User: What is the target, and where does the nanobody sit on it?

Target: MSTLYLLNSPVLSDYGQWRFEGPLSTEQARELASQGFVSAIGHDAAAAFMSELLDQAVPVNRTRIQMQAGDSALVLRLNARLPEGRVLDASEMREFPFELGLLTRTA

Starting nanobody: QVQLQESGGGLVQAGGSLRLSCAASGSTIIGYAMGWYRQAPGKQRELVAVIFIDFIHYADSVKGRFTISRDNAKNTVYLQMDSLRPEDTAVYYCNAHNFFNDREDYWGQGTQVTVSS

This is the structural model for those sequences.
């Protein structure tokens, strides 16, 4: 049995083999989340943001997760296309500066 | 390290308005989700409003009455509170949170808002 988690950073819970795919479209992410998930979002504002993004309730859950082989996570991350280390201007911040990726533990 | 200072609280009659300010120092607020929370006596702290990039969210109890905004040049976030009700009475806290790093979570000292009937 595999579990889908929601994460706000691409954190590997253990050594192993991992696959990280994306970026996902909002539609792809919503479809995956509609199959059920375990939230690992630990802040009320972040949970509210993820709920809007995924169009379904995302609860706050302040817990450490340990992904097993076969488990996956929808991962909220900054858009890799923006220059690292510089302050985003208002225009860049209004243009979807973040992505959803799919992290899978394969072993 | 971000330090946050709220101001603008006070006593106001029901139906009145207040504008809260949250001045940030130590770092720019641009990369943070900026939020207002409130805590009434004997209650848990609750999210009132949050702004992150173009995402804005309000608690159902304040929708249409409160407006969150920010001025990046002044490194300040505001909460305009209109049509105030006695149930809005609480200490209001400013929060700066990095959605991409949960360890970056900073809180102000709070400002009291009291709405008389």
């Amino acid at each position: 049995m595999s579990t889908l988690y929601l994460l706000n950073s691409p954190v590997l819970s253990d050594y192993g083999q991992w696959r990280f795919e994306g970026p996902l479209s909002t539609e792809q992410a919503r479809e995956l989340a509609s199959q059920g998930f375990v939230s690992a979002i630990g802040h009320d504002a972040a949970a509210a943001f993820m709920s809007e993004l995924l169009d379904q309730a995302v609860p706050v859950n302040r817990t450490r997760i340990q992904m097993q082989a076969g488990d996956s996570a929808l991962v909220l991350r900054l858009n890799a296309r923006l220059p690292e280390g510089r302050v985003l201007d208002a225009s860049e911040m209004r243009e979807f500066p973040f992505e959803l990726g799919l992290l899978t533990r394969t072993a | 390290q971000v330090q946050l200072q709220e101001s603008g609280g006070g006593l106001v009659q029901a139906g009145g308005s207040l504008r809260l300010s949250c001045a940030a120092s130590g770092s720019t607020i641009i990369g943070y989700a900026m939020g207002w929370y409130r805590q009434a006596p004997g209650k848990q702290r609750e999210l009132v409003a949050v702004i992150f990039i173009d995402f804005i969210h309000y608690a159902d109890s304040v929708k249409g009455r409160f407006t969150i905004s920010r001025d990046n040049a002044k490194n300040t976030v505001y909460l305009q509170m209109d049509s105030l009700r006695p149930e809005d009475t609480a200490v209001y806290y400013c929060n700066a949170h990095n959605f991409f790093n949960d360890r970056e979570d900073y809180w102000g000292q709070g400002t009291q808002v009291t709405v008389s009937s």

Model: The target is a DUF1874 domain-containing protein, possibly just one domain of it. The site spans helical residues including D44, A45, A48, F49, E52 and M93, strand residues L76 to L78 and F98, and loop residues including N8 and H43. Numbering is sequential along each chain, with no antibody scheme. All structures and binding changes here are computed, and none is confirmed by measurement. Each trial is compared with the template, the best design so far.

User: What does F52->P do in the nanobody's CDR2?

Model: It is predicted to be strongly deleterious. F52 rests against the target's F49, whereas the proline variant has no reliable pose. Losing the aromatic ring and constraining the backbone could both contribute.

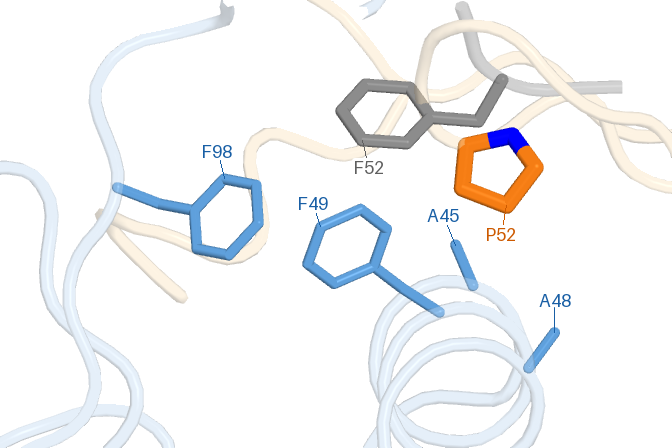
F52->P near target A45, A48, F49 and F98, with the old side chain gray, the new one orange and target residues blue. Throughout, dashed lines are the polar contacts of just the one model drawn; some don't hold up in repeat predictions, and the text doesn't count them.

User: And F100->L, in CDR3?

Model: This mutation is also predicted to be strongly deleterious. F100 lies against target L76, R77, L78 and F98, but with leucine the complex cannot be modelled confidently. Hydrophobicity alone seems insufficient here.

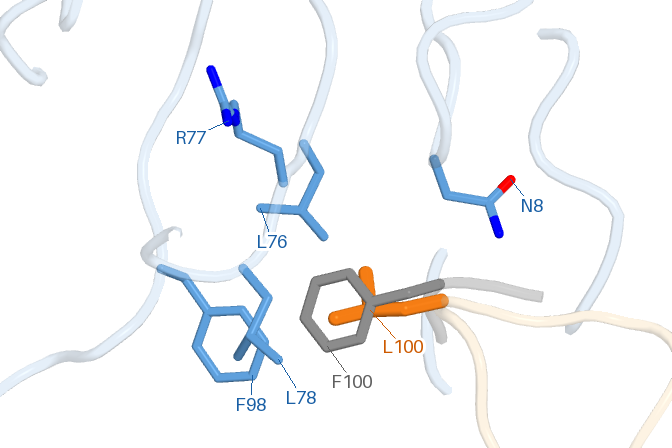
F100->L near target N8, L76, R77, L78 and F98.

User: What about I30->S, in CDR1?

Model: It is predicted to be beneficial. I30 touches target M93, while serine lies against L88 and hydrogen-bonds to its backbone. A small polar residue plausibly suits that accessible loop backbone, although framework Y37 loses contact with target D44. S30 enters the template.

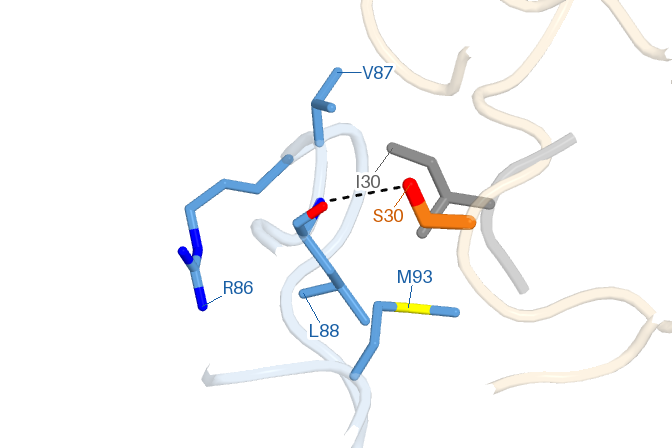
I30->S near target R86, V87, L88 and M93.

User: How does F52->R fare?

Model: The predicted effect is deleterious. In this template F52 contacts target F49 and F96, but arginine only grazes F96. The pose shifts and S30 loses its hydrogen bond. A charged side chain probably fits this aromatic patch poorly.

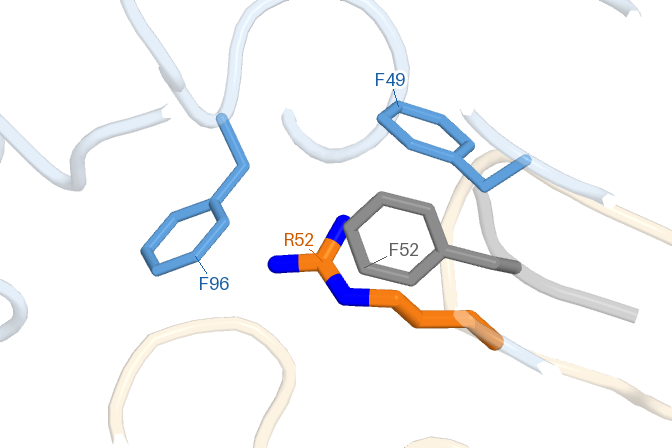
F52->R near target F49 and F96.

User: What happens with N95->L, at the base of CDR3?

Model: A strongly deleterious change is predicted. N95 only brushes target H43 in this template, and leucine makes no lasting target contact. The nanobody moves, taking F52 off target F49. So faint an original contact hardly explains the loss; asparagine may help shape the loop.

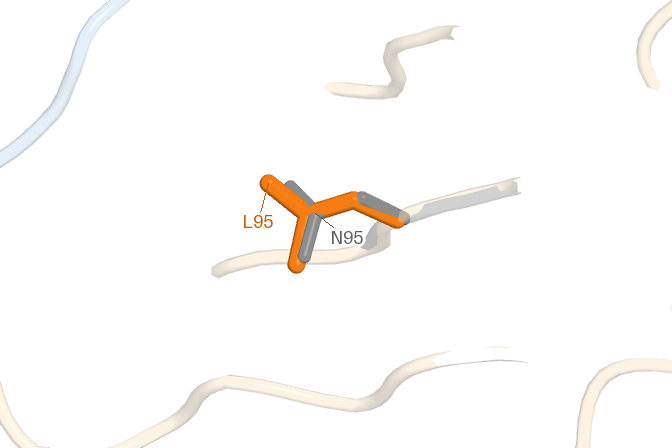
N95->L, with the old binder overlaid on the new pose and no target residue close enough to draw.

User: And F55->I, in CDR2?

Model: It is predicted to be strongly deleterious. F55 spans A48, F49 and E52 on a target helix, and isoleucine misses A48. The nanobody's H57 gains a hydrogen bond to E52, but that apparently cannot replace the ring's broad coverage.

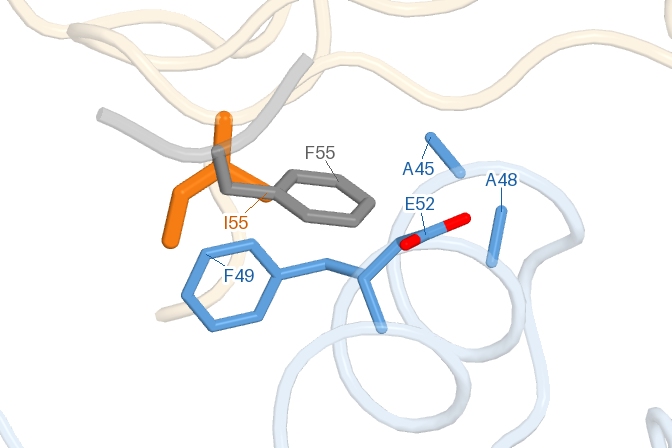
F55->I near target A45, A48, F49 and E52.

User: What does D102->Y do in CDR3?

Model: The prediction is strongly deleterious. D102 hydrogen-bonds to target N8, and the tyrosine variant yields no dependable pose. A bulky ring may be unable to stand in for the short, polar carboxylate.

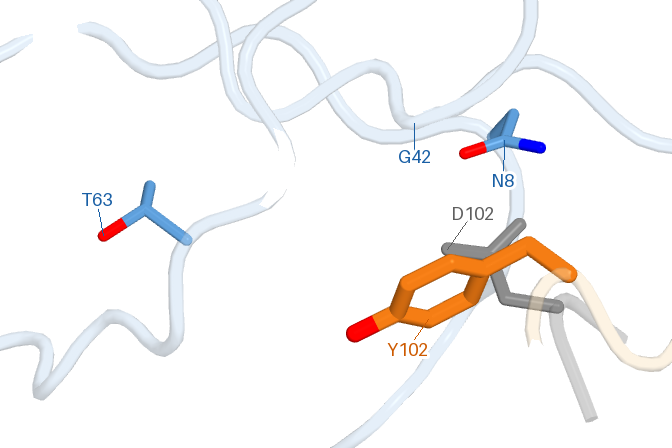
D102->Y near target N8, G42 and T63.

User: How about H97->R, in the same loop?

Model: This is predicted to be strongly deleterious. Like histidine, arginine touches target H43, but it brings a positive charge near target R62, which may repel it. The pose changes, breaking the nanobody's D105 hydrogen bond to H43 and its F52 contact with F49.

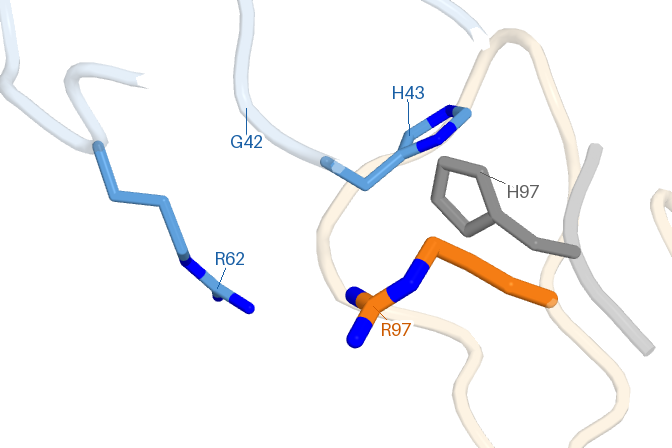
H97->R near target G42, H43 and R62.

User: What does F55->L give?

Model: It is predicted to be deleterious, though less so than isoleucine. Leucine keeps target F49 but trades A48 and E52 for F96, P97 and F98 in a shifted pose. The nanobody's F99 also loses its backbone hydrogen bond to N8. The ring may help hold the nanobody's position along the helix.

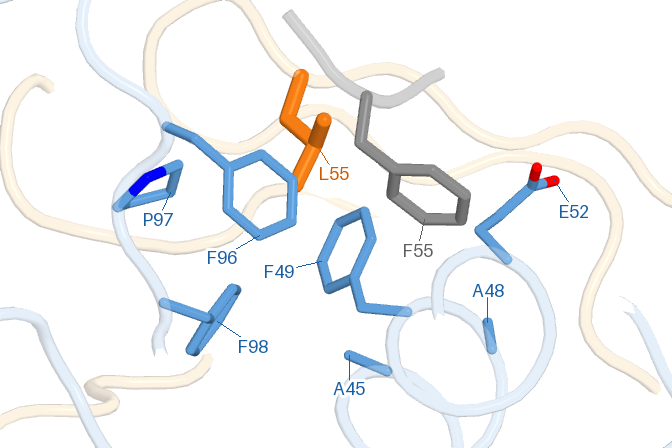
F55->L near target A45, A48, F49, E52, F96, P97 and F98.

User: And F100->W?

Model: Tryptophan is predicted to be strongly deleterious. Here F100 contacts target L76, R77, L78, F96 and F98. Tryptophan keeps R77 and L78 and reaches N8, but loses L76 and both phenylalanines, suggesting that the larger ring cannot sit the same way.

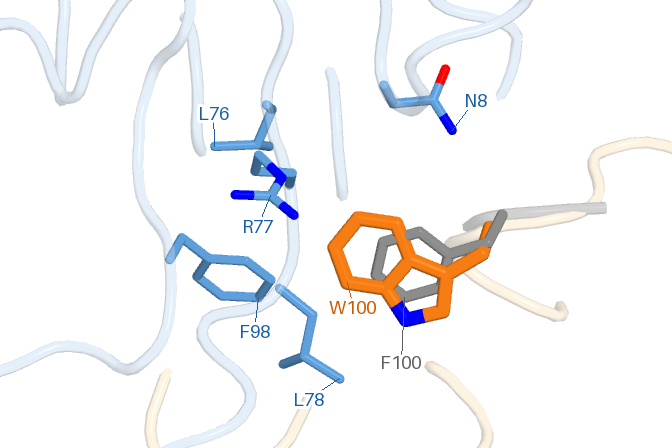
F100->W near target N8, L76, R77, L78 and F98, with the old binder overlaid on the new pose.

User: What about F100->Y?

Model: The predicted effect is again strongly deleterious. Of phenylalanine's partners, tyrosine retains only target R77 and L78. Its added hydroxyl may be hard to accommodate among the nonpolar side chains.

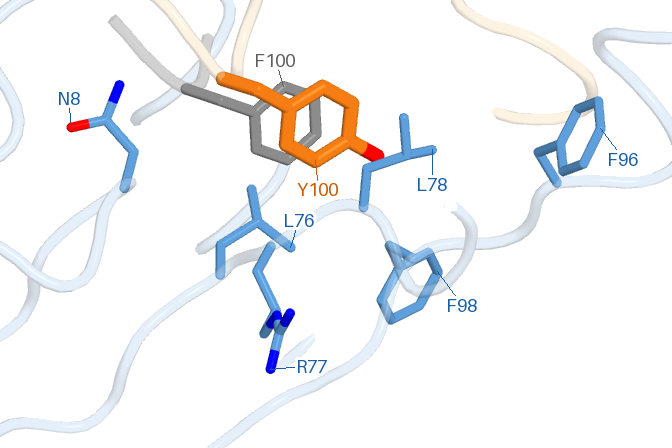
F100->Y near target N8, L76, R77, L78, F96 and F98.

User: How does H97->A turn out?

Model: It is predicted to be strongly deleterious. Alanine still touches target H43, yet the pose shifts and the D105 hydrogen bond and F52 contact with target F49 disappear. Arginine causes those same losses, so histidine's shape probably matters beyond any charge effect.

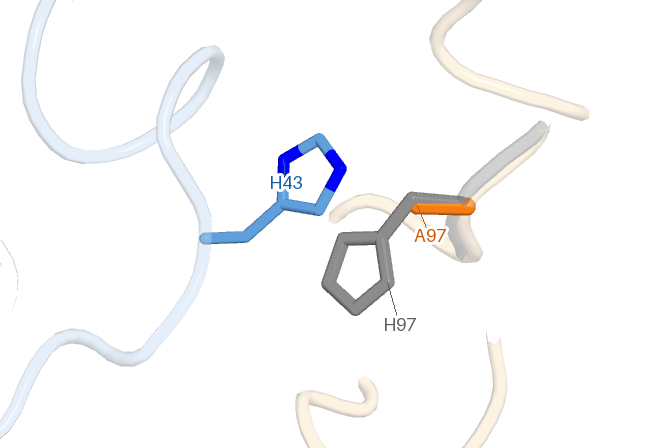
H97->A near target H43, with the old binder overlaid on the new pose.

User: What does F99->L do in CDR3?

Model: This mutation is predicted to be beneficial. Leucine preserves phenylalanine's contacts with target A45, A46 and F49, and the backbone hydrogen bond to N8. The nanobody's Y37 regains D44, but it also does so in deleterious variants, so the contacts don't explain the gain. Leucine may simply fit more comfortably. L99 joins S30 in the template.

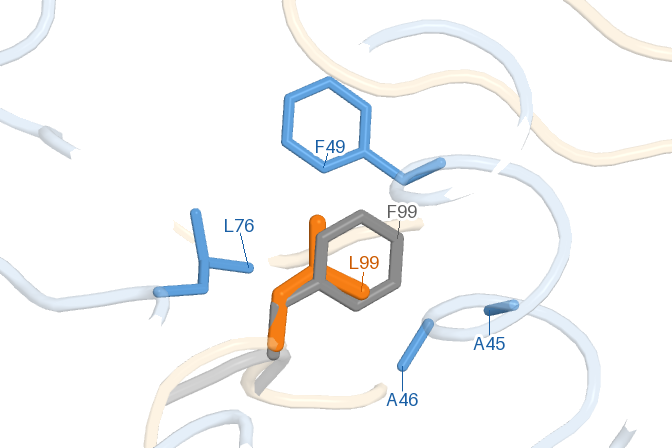
F99->L near target A45, A46, F49 and L76.

User: And D102->G?

Model: Glycine is predicted to be strongly deleterious. The hydrogen bond to target N8 goes, with no stable contact replacing it. Together with the tyrosine trial, this suggests that aspartate's polar interaction matters, though glycine could also loosen the loop.

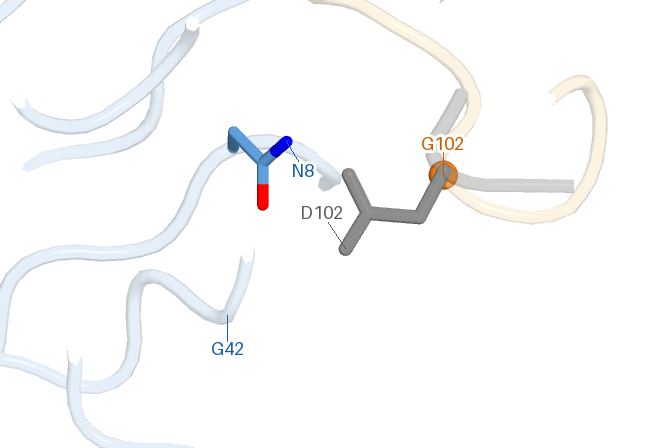
D102->G near target N8 and G42.

User: What comes of F100->N?

Model: A strongly deleterious effect is predicted. Asparagine touches target L78 and hydrogen-bonds to its backbone, but gives up phenylalanine's other partners. The pose shifts, pulling L99 off target A45 and F49 and breaking the S30 hydrogen bond. The new polar contact seems a poor exchange for the nonpolar packing.

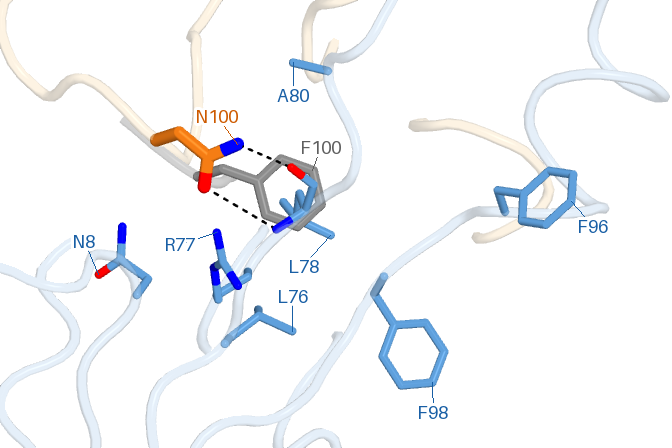
F100->N near target N8, L76, R77, L78, A80, F96 and F98.

User: How about F55->K?

Model: It is predicted to be strongly deleterious. Lysine keeps target F49 but loses A48 and E52, forming no salt bridge with that glutamate. Every replacement tried here loses A48, which points to a need for the ring's flat surface.

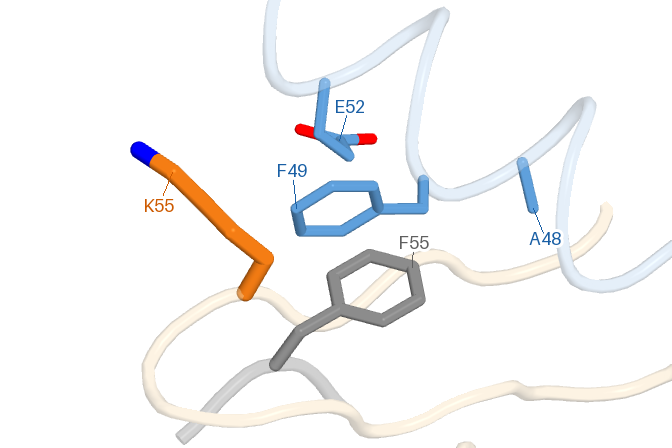
F55->K near target A48, F49 and E52.

User: What does F100->W do now that the template has L99?

Model: It is still predicted to be strongly deleterious. Tryptophan holds target R77, L78 and, this time, F98, but again misses L76 and F96. The smaller neighbor apparently does not let it sit as phenylalanine does.

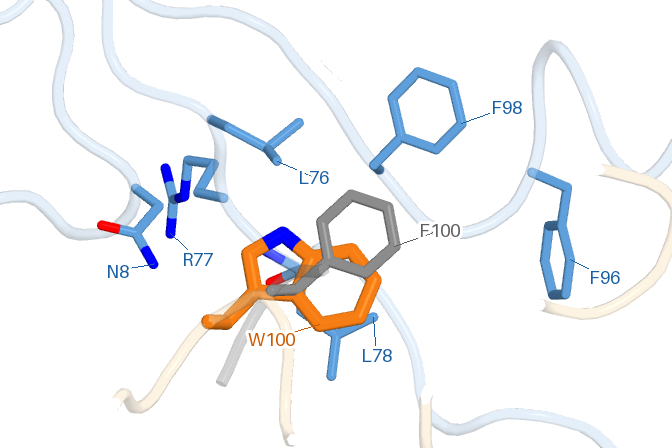
F100->W near target N8, L76, R77, L78, F96 and F98.

User: And F100->Y on this template?

Model: That too is predicted to be strongly deleterious. Phenylalanine's snug placement between the target's L76 to L78 strand and F96 and F98 gives way to an uncertain pose, so no new contacts can be trusted.

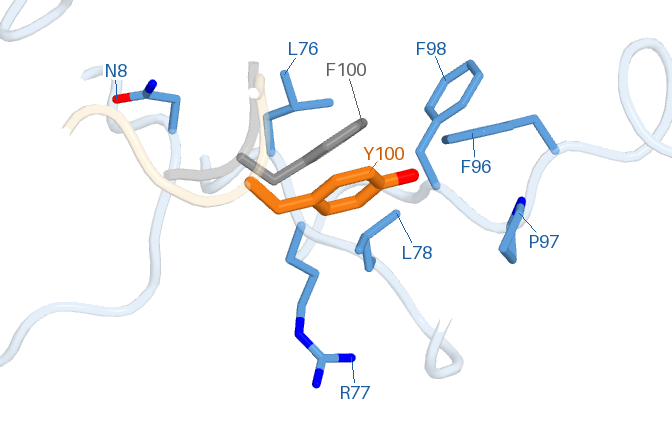
F100->Y near target N8, L76, R77, L78, F96, P97 and F98, with the variant overlaid on the earlier design's pose.

User: What about N95->P?

Model: Proline is predicted to be strongly deleterious. In this template N95 hydrogen-bonds to target H43, while proline has no persistent target contact. Like leucine, it lacks a polar side chain, and it may also distort the base of CDR3.

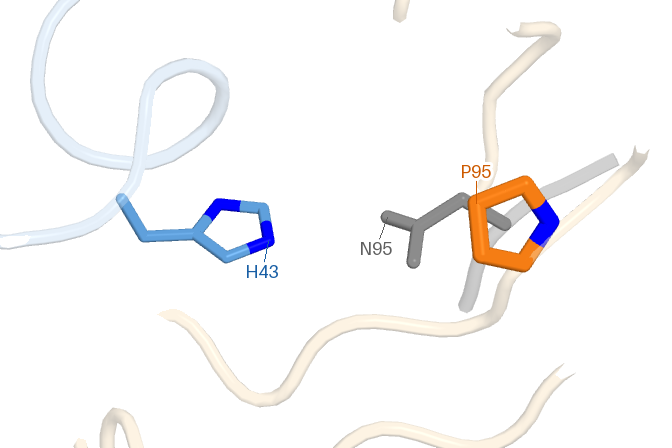
N95->P near target H43.

User: Which design is best overall?

Model: The one carrying I30->S and F99->L. Its modelled interface is confident, and it is predicted to bind far better than the starting nanobody.

Final nanobody: QVQLQESGGGLVQAGGSLRLSCAASGSTISGYAMGWYRQAPGKQRELVAVIFIDFIHYADSVKGRFTISRDNAKNTVYLQMDSLRPEDTAVYYCNAHNLFNDREDYWGQGTQVTVSS

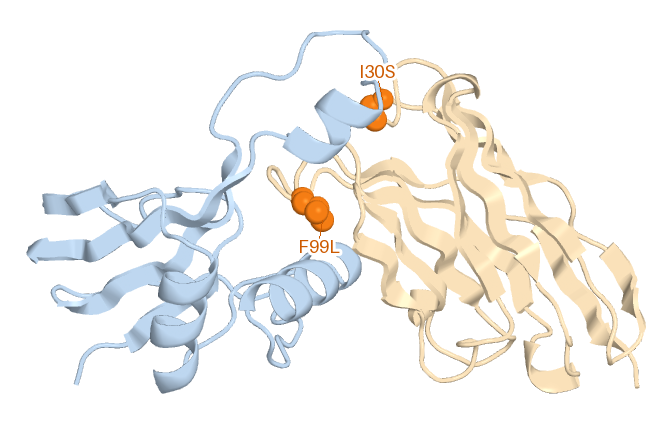
The whole final complex, with the target pale blue, the binder pale orange and side chains that differ from the start as orange spheres.

User: So what does this target want from a binder?

Model: The predictions favor closely fitted nonpolar side chains surrounded by specific polar contacts. On the nanobody, they favor F100 against target L76 to L78, F96 and F98; F52 against F49 and F96; and F55 across A48, F49 and E52. At position 99, leucine is preferred to phenylalanine against target A45, A46 and F49.

Around that core, they favor a small hydrogen-bonding residue, S30, at the target's L88 backbone, D102 at target N8, and N95 and H97 beside target H43. The nanobody's D105 also bonds to H43, and its Y37 and L47 touch D44, but those positions are untested.

The changes to avoid, by these predictions, are smaller, larger or more polar substitutes for F100, loss of the rings at 52 and 55, replacement of the polar side chains at 95, 97 and 102, and probably positive charge near target R62.